Interviewer: The site on this DUF6591 domain-containing protein from Dysgonomonas capnocytophagoides mixes tyrosines and methionines with charged side chains. How does a 79-residue minibinder cover the greasy parts while satisfying the polar ones?

The target is: MSCSDSKTIKVENAQIIDGNNNITGFIKVIENSYNIKSITIGTSEGSEIGVETTIEFKVLKDCSMYAFEEQSTYLLPKDKNGNVIRDDQNDSVKMTPQYLDDYNLINSSIGNRPKVTFIYMSPNNETQKNILENISSFEILVKTKKKEIPKELSPDSNKTSSSEWDKVLDSYEKYIDQYAKLYKKAQAGDMSAMTEYASMLEKANDLSSKLNGAKSDMSAAQIARFTKLQAKLISAVQ

The starting binder is: SRYRDRDIFYDPDVRPAVGFALMKWLKALGRPASMEEVVEAIKAKLRSLGIDPEKYAKFLTPENIERHFGPDIEHYLER

Predicted starting complex, target first:
Amino acid sequence: MSCSDSKTIKVENAQIIDGNNNITGFIKVIENSYNIKSITIGTSEGSEIGVETTIEFKVLKDCSMYAFEEQSTYLLPKDKNGNVIRDDQNDSVKMTPQYLDDYNLINSSIGNRPKVTFIYMSPNNETQKNILENISSFEILVKTKKKEIPKELSPDSNKTSSSEWDKVLDSYEKYIDQYAKLYKKAQAGDMSAMTEYASMLEKANDLSSKLNGAKSDMSAAQIARFTKLQAKLISAVQ
Amino acid sequence: SRYRDRDIFYDPDVRPAVGFALMKWLKALGRPASMEEVVEAIKAKLRSLGIDPEKYAKFLTPENIERHFGPDIEHYLER
């Protein structure tokens, strides 16, 4: 295809903006040349033109201990003057991630170099052409909505006693039991349980991540209990 | 083509919220999901955002969901 279907840019010191100031400094963009390309996305009856790029990050902090209700990572393409490129409504273009990549980004261990593919799609091809023609750099915007974790559920290794981890494990067991009950209702066709199921799943996941990140602060008995509870969760969703 | 009837998954405030929730649900489910289950999970998430899924029914089809989320969900689907 012609040169108008892709563009390569060299990116140095791409800015990461934490829109809610919840997880400042957890990633950086690897300095590299990045290819931005036109893609075709469509059905047998039609197609849409998108713009796609894959960005490599380095993980600087482990964020798996935080409970996030929502998380979105955006790529904001910028022109040679440093201005964010605008769409046909004069709003800043925000390219959105493939969501497995976005999930893996926030859940990666320190030192990992995950890749995130960002796409921009719209029914109107003019914005896509404008991005390809004018992109010179980009910035990354991360938006999170962090759920407050009750004090008894937040590890504090400087003040944490054995009894505090027992309380966290008690809470984890409670959420596993609630999750299993909602799962069985959803499987039986109880459609009213779907929203509660999704919310409870997030809570169980968040507690599991917290406990997994704190294993070094737990006793052998507490680790054994945690392992047993993990097996219970796996068994409950079969 | 109907430019005035916007596919809700082009909304940058809706698509990521749905996609993130869907990934969390699918990874924790522990078994493959049917597309019907995925559609109902998406509807449930839209309701939690204050969005009536019935108003957007023509965009809540398996084809359109695969178009927007297919690369993310294909390994978690039955069959």

Designer: That depends on the fit of individual side chains. All structures and binding effects here are model predictions, and experiments might disagree.

Interviewer: The binder's Pro16, in helix 1, rests against target Tyr74 and Thr96. Which way does P16S push predicted binding?

Designer: Sharply upward, making this candidate the current lead. Ser16 stays against Tyr74 and hydrogen-bonds to target Ser72, while binder Asp13 replaces Pro12 as Tyr74's hydrogen-bond partner. A small hydroxyl probably suits this polar spot, and removing proline may relax the helix.

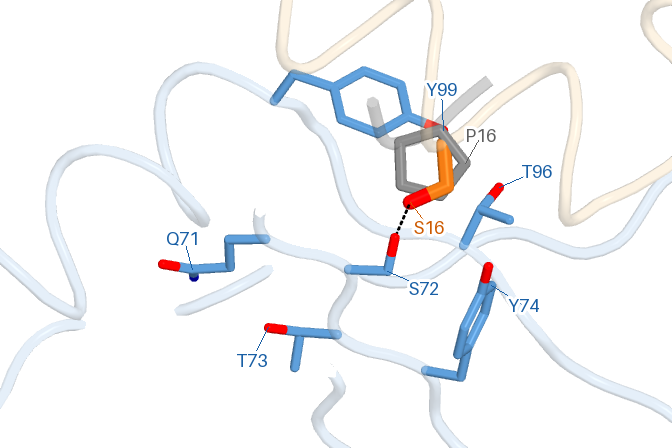
P16S near target Ser72, Tyr74 and Thr96, with the old side chain gray, the new one orange and target residues blue. These views use one predicted model apiece and draw its polar contacts as dashes; the text counts only contacts that most of the models share.

Interviewer: Binder loop residue Tyr10 hydrogen-bonds to target Glu48 and lies on Met121, Ser122 and Pro123. Does Y10V improve complementarity?

Designer: No, predicted binding is far worse, with no reliable placement of the binder. Valine presumably lacks the reach to cover that patch, and it has no hydroxyl.

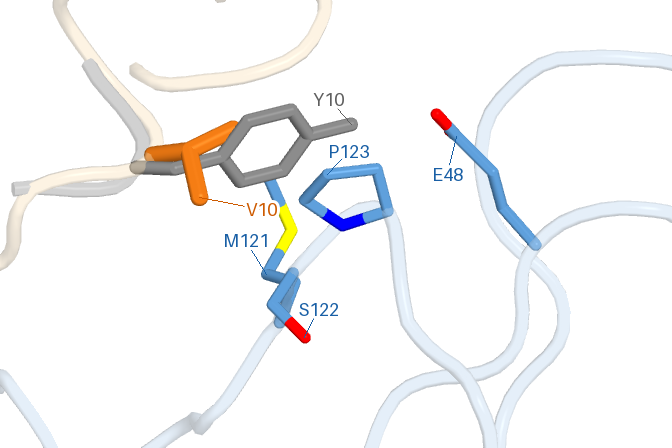
Y10V laid onto the earlier pose, beside target Glu48, Met121, Ser122 and Pro123.

Interviewer: Binder Asp13 bonds to target Tyr74 and Lys94, Ser16 meets Ser72 and Tyr74, and Lys45 in helix 2 grazes Glu70. Does combining D13E, S16R and K45R outperform the current lead?

Designer: No, it is predicted to underperform badly, and its pose is uncertain. Longer side chains may crowd the area around Tyr74, but no single substitution can be blamed.

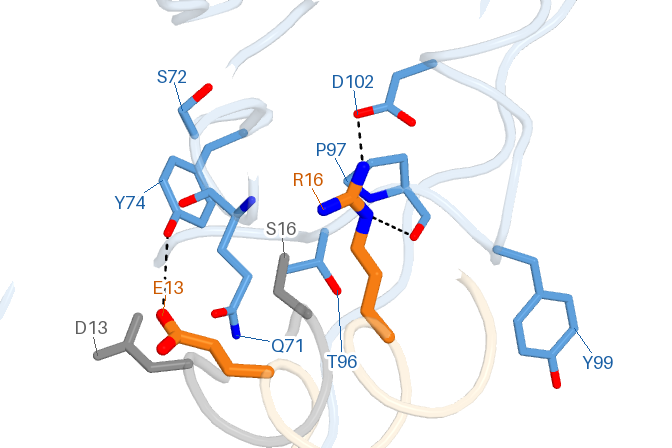
S16R and D13E near target Ser72, Tyr74 and Tyr99.

Interviewer: Arg4, in a binder loop, has no lasting target contact. Might R4P bind more poorly?

Designer: No, binding should be similar. Pro4 also stays clear, and contacts gained and lost elsewhere seem to cancel. The lead stands.

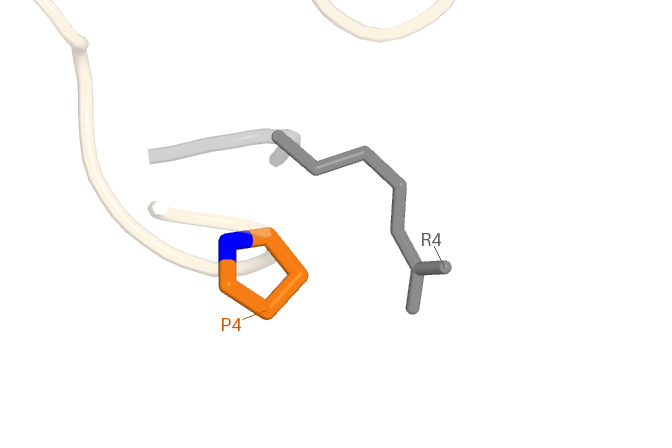
R4P, with no target residue close enough to draw.

Interviewer: Binder Trp25 sits on target Ala198, Ala28 brushes Leu201, and Tyr76 skims Leu100. Do W25L, A28L and Y76F together make a stronger or weaker candidate?

Designer: Stronger, by prediction, and all three carry forward. Leu25 meets target Met194, Leu28 covers Ala198 and Leu201, and Phe76 remains marginal. The leucines plausibly fit this hydrophobic helix face better, though the credit belongs to the set.

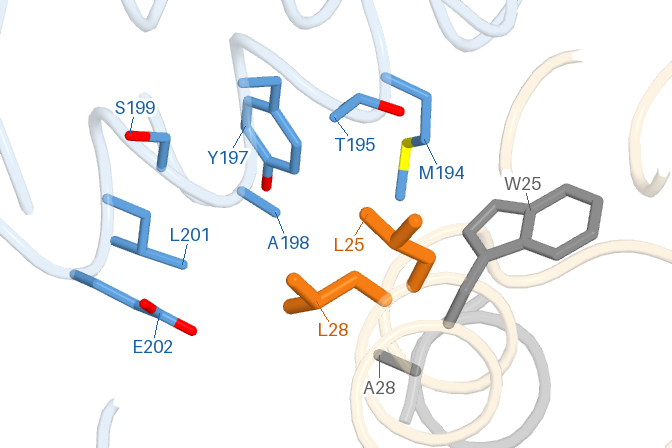
A28L and W25L against target Met194, Ala198 and Leu201.

Interviewer: In this lead, binder Lys45 forms a salt bridge with target Glu70. Would K45Y raise or lower binding?

Designer: Lower it, the prediction says. Tyr45 only grazes target Thr195, and binder Met23 loses contact with Tyr103. Giving up the charge pair is the likely cost.

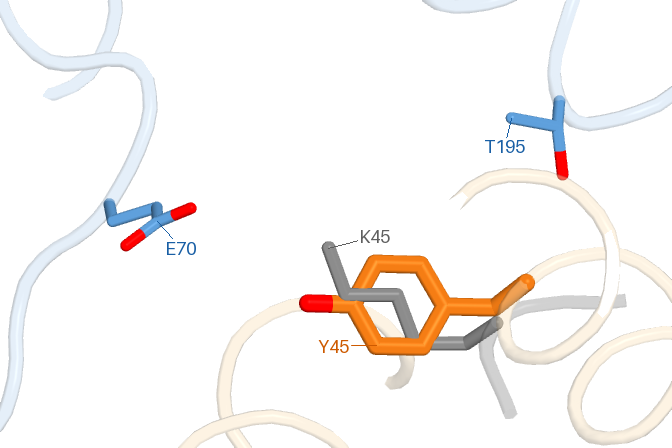
K45Y near target Glu70 and Thr195.

Interviewer: Back to binder Tyr10, on target Glu48 and the Met121 loop. In which direction does Y10L move binding?

Designer: Downward, as modelled. Leu10 keeps target Met121 and Pro123 but loses Glu48 and Ser122. Hydrophobic bulk apparently does only part of tyrosine's job.

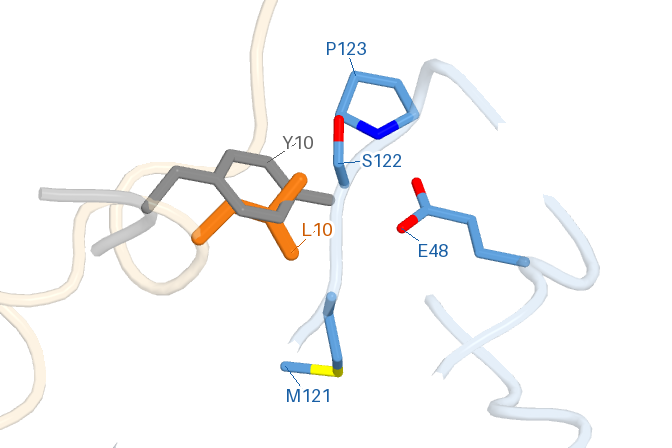
Y10L beside target Glu48, Met121, Ser122 and Pro123.

Interviewer: Besides Tyr10's contacts, binder Ser16 meets target Tyr74 and Tyr99, and Lys24 pairs with Glu202. Do Y10R, S16V and K24R together improve the fit?

Designer: No, predicted binding worsens and the pose shifts. Arg10 forms a salt bridge with target Glu48 but leaves the loop, and Val16 makes only glancing contacts. Arg24 keeps Glu202 and adds a hydrogen bond to the backbone of Glu69. The new bonds seemingly cannot repay the combined losses.

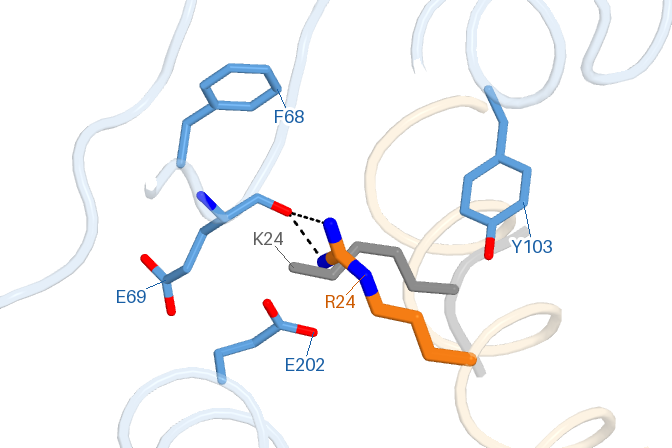
K24R near target Glu69 and Glu202.

Interviewer: Does Y10Q, replacing that same ring on target Glu48 and the loop, outperform the current lead?

Designer: No, it is predicted to fall far short. Gln10 scarcely reaches target Met121 and makes no bond to Glu48. The site seems to need a broad ring and a polar tip together.

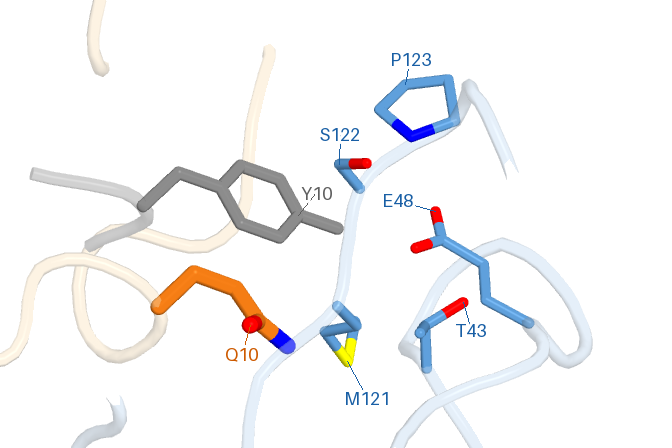
Y10Q near target Glu48, Met121 and Pro123.

Interviewer: Binder Met23 nestles against target Tyr99, Leu100 and Tyr103. Might M23Y weaken binding?

Designer: No, similar binding is expected. Tyr23 touches the same three residues, so either side chain seems to cover this patch. Met23 stays.

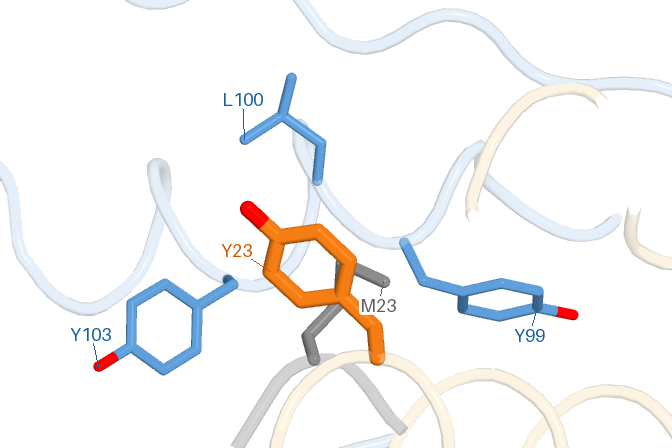
M23Y against target Tyr99, Leu100 and Tyr103.

Interviewer: Binder Leu29, in helix 1, leans on target Met194. Is L29F a stronger or weaker candidate?

Designer: Weaker, the model suggests. Phe29 lies against target Tyr197 instead, and binder Phe69 loses contact with Tyr99. The larger ring may disturb how the binder sits.

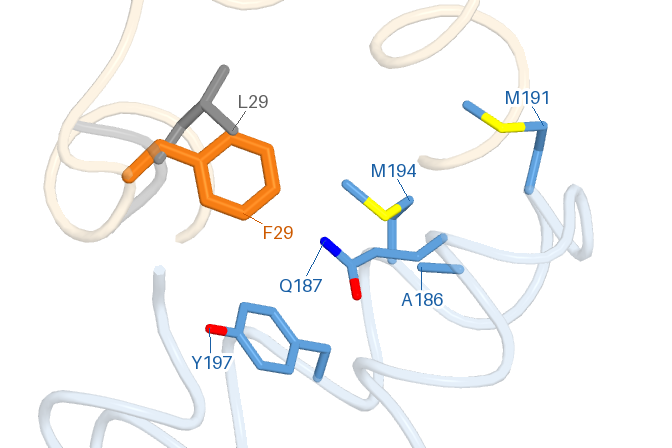
L29F near target Met194 and Tyr197.

Interviewer: Binder Arg15 lies against target Thr96 and hydrogen-bonds to it. Would R15W raise or lower binding?

Designer: It is predicted to lower it greatly, and no convincing pose emerges. A rigid indole probably cannot follow arginine's flexible path or reproduce its bond.

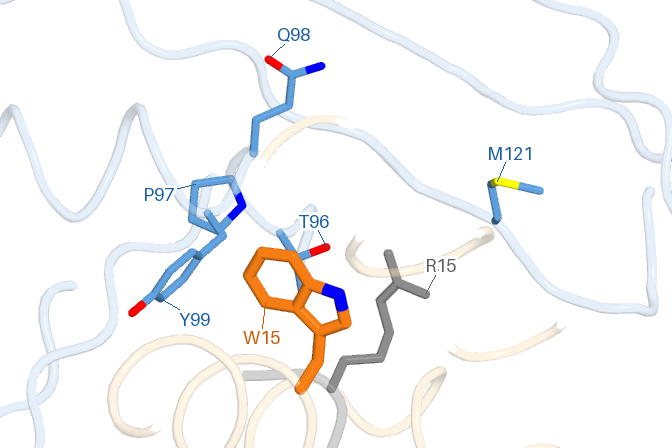
R15W near target Thr96, Gln98 and Tyr99.

Interviewer: Binder Lys45 pairs with target Glu70, while in helix 4 Glu63 hydrogen-bonds to Ser44 and Pro71 brushes Gln98. Where do K45R, E63I and P71Q together push binding?

Designer: Nowhere much in the prediction, so none is kept. Arg45 preserves the salt bridge, Ile63 trades its hydrogen bonds for contact with target Glu45, and Gln71 bonds to Gln98. Those changes may offset one another.

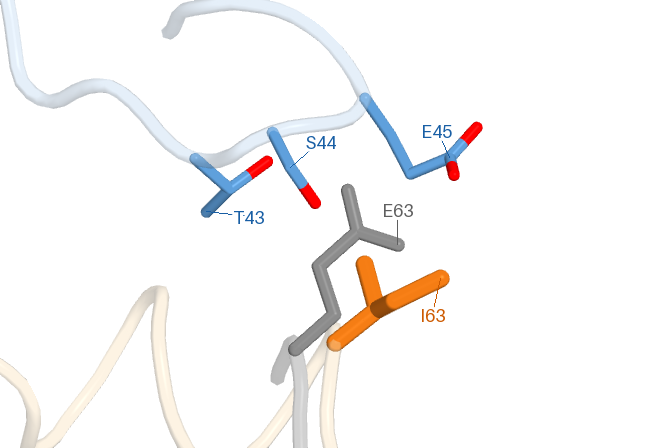
E63I beside target Thr43, Ser44 and Glu45.

Interviewer: Binder Phe76 just skims target Leu100. Does F76L improve complementarity?

Designer: No, predicted binding is essentially unchanged. Leu76 has no persistent contact, suggesting this position contributes little directly. Phe76 remains.

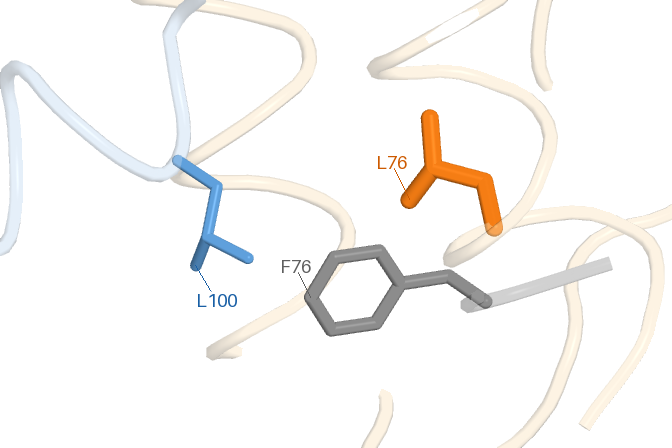
F76L near target Leu100.

Interviewer: Binder Ser16 touches target Tyr74 and makes a backbone hydrogen bond with Tyr99. Does S16Q outperform the current lead?

Designer: No, it is expected to underperform. Yet Gln16 touches target Ser72, Tyr74, Pro97 and Tyr99 and hydrogen-bonds to Asp102. Those contacts don't explain the decline, though the space may favor something smaller.

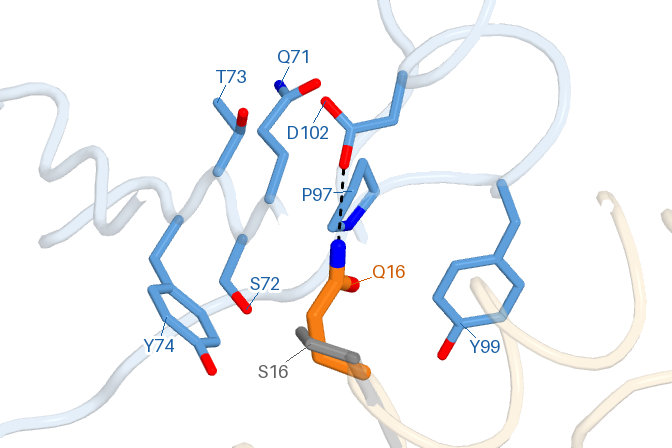
S16Q among target Ser72, Tyr74, Pro97, Tyr99 and Asp102.

Interviewer: Binder Lys27 rests on target Tyr103. Might K27H bind more poorly?

Designer: No, it should bind better, and it becomes the current lead. His27 has the same partner, so the contacts leave the gain unexplained. Its ring may simply sit better against tyrosine than a flexible lysine does.

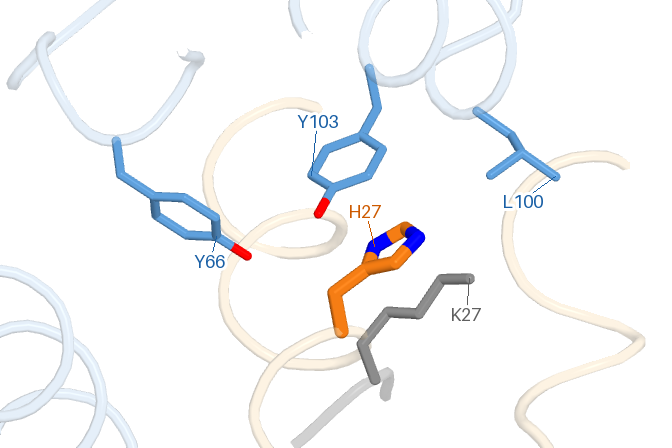
K27H near target Tyr66, Leu100 and Tyr103.

Interviewer: Binder Ala17 lightly touches target Glu70. Would A17E make a stronger or weaker candidate?

Designer: Neither; it looks equivalent in the prediction. Glu17 presses against Glu70, where like charges may cancel the benefit of closer contact. Ala17 stays.

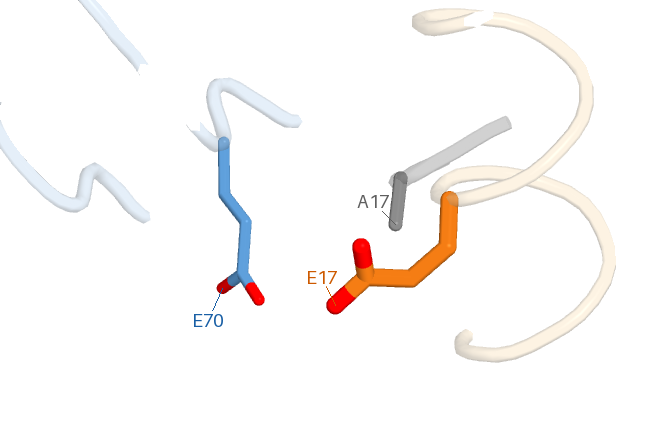
A17E beside target Glu70.

Interviewer: Which design comes out best overall?

Designer: The one carrying P16S, W25L, K27H, A28L and Y76F. It has a confidently modelled interface and is predicted to bind far better than the start.

Its sequence is: SRYRDRDIFYDPDVRSAVGFALMKLLHLLGRPASMEEVVEAIKAKLRSLGIDPEKYAKFLTPENIERHFGPDIEHFLER

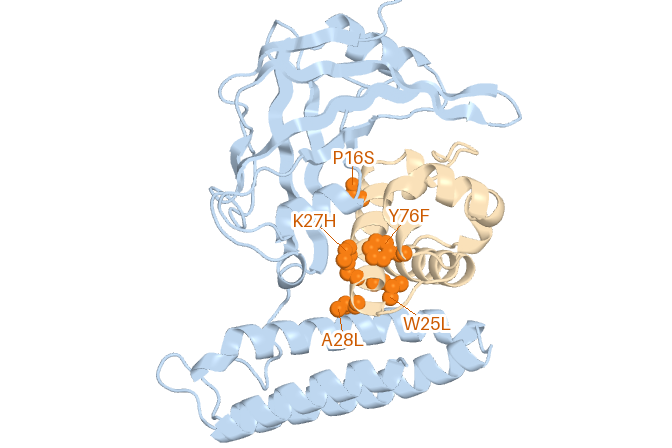
The final complex, with the target pale blue, the binder pale orange and side chains that differ from the start as orange spheres.

Interviewer: So what does this target want from a binder?

Designer: The predictions favor tyrosine at binder position 10, spanning target Glu48 and the Met121 loop, arginine at 15 beside Thr96, and a small serine at 16 between Tyr74 and Tyr99. Further along helix 1, they favor methionine or tyrosine at 23 and histidine at 27 against target Tyr103, with leucines at 25, 28 and 29 facing Tyr197, Ala198 and Leu201. A positive charge at 45 suits target Glu70.

The modelled interface also uses binder Asp13, Lys24 and Arg67 in salt bridges, and Phe20, Phe69 and Asp72 for close packing, though none is varied alone. The predictions argue against removing the ring at 10, enlarging 16, or placing bulky aromatics at 15, 29 or 45.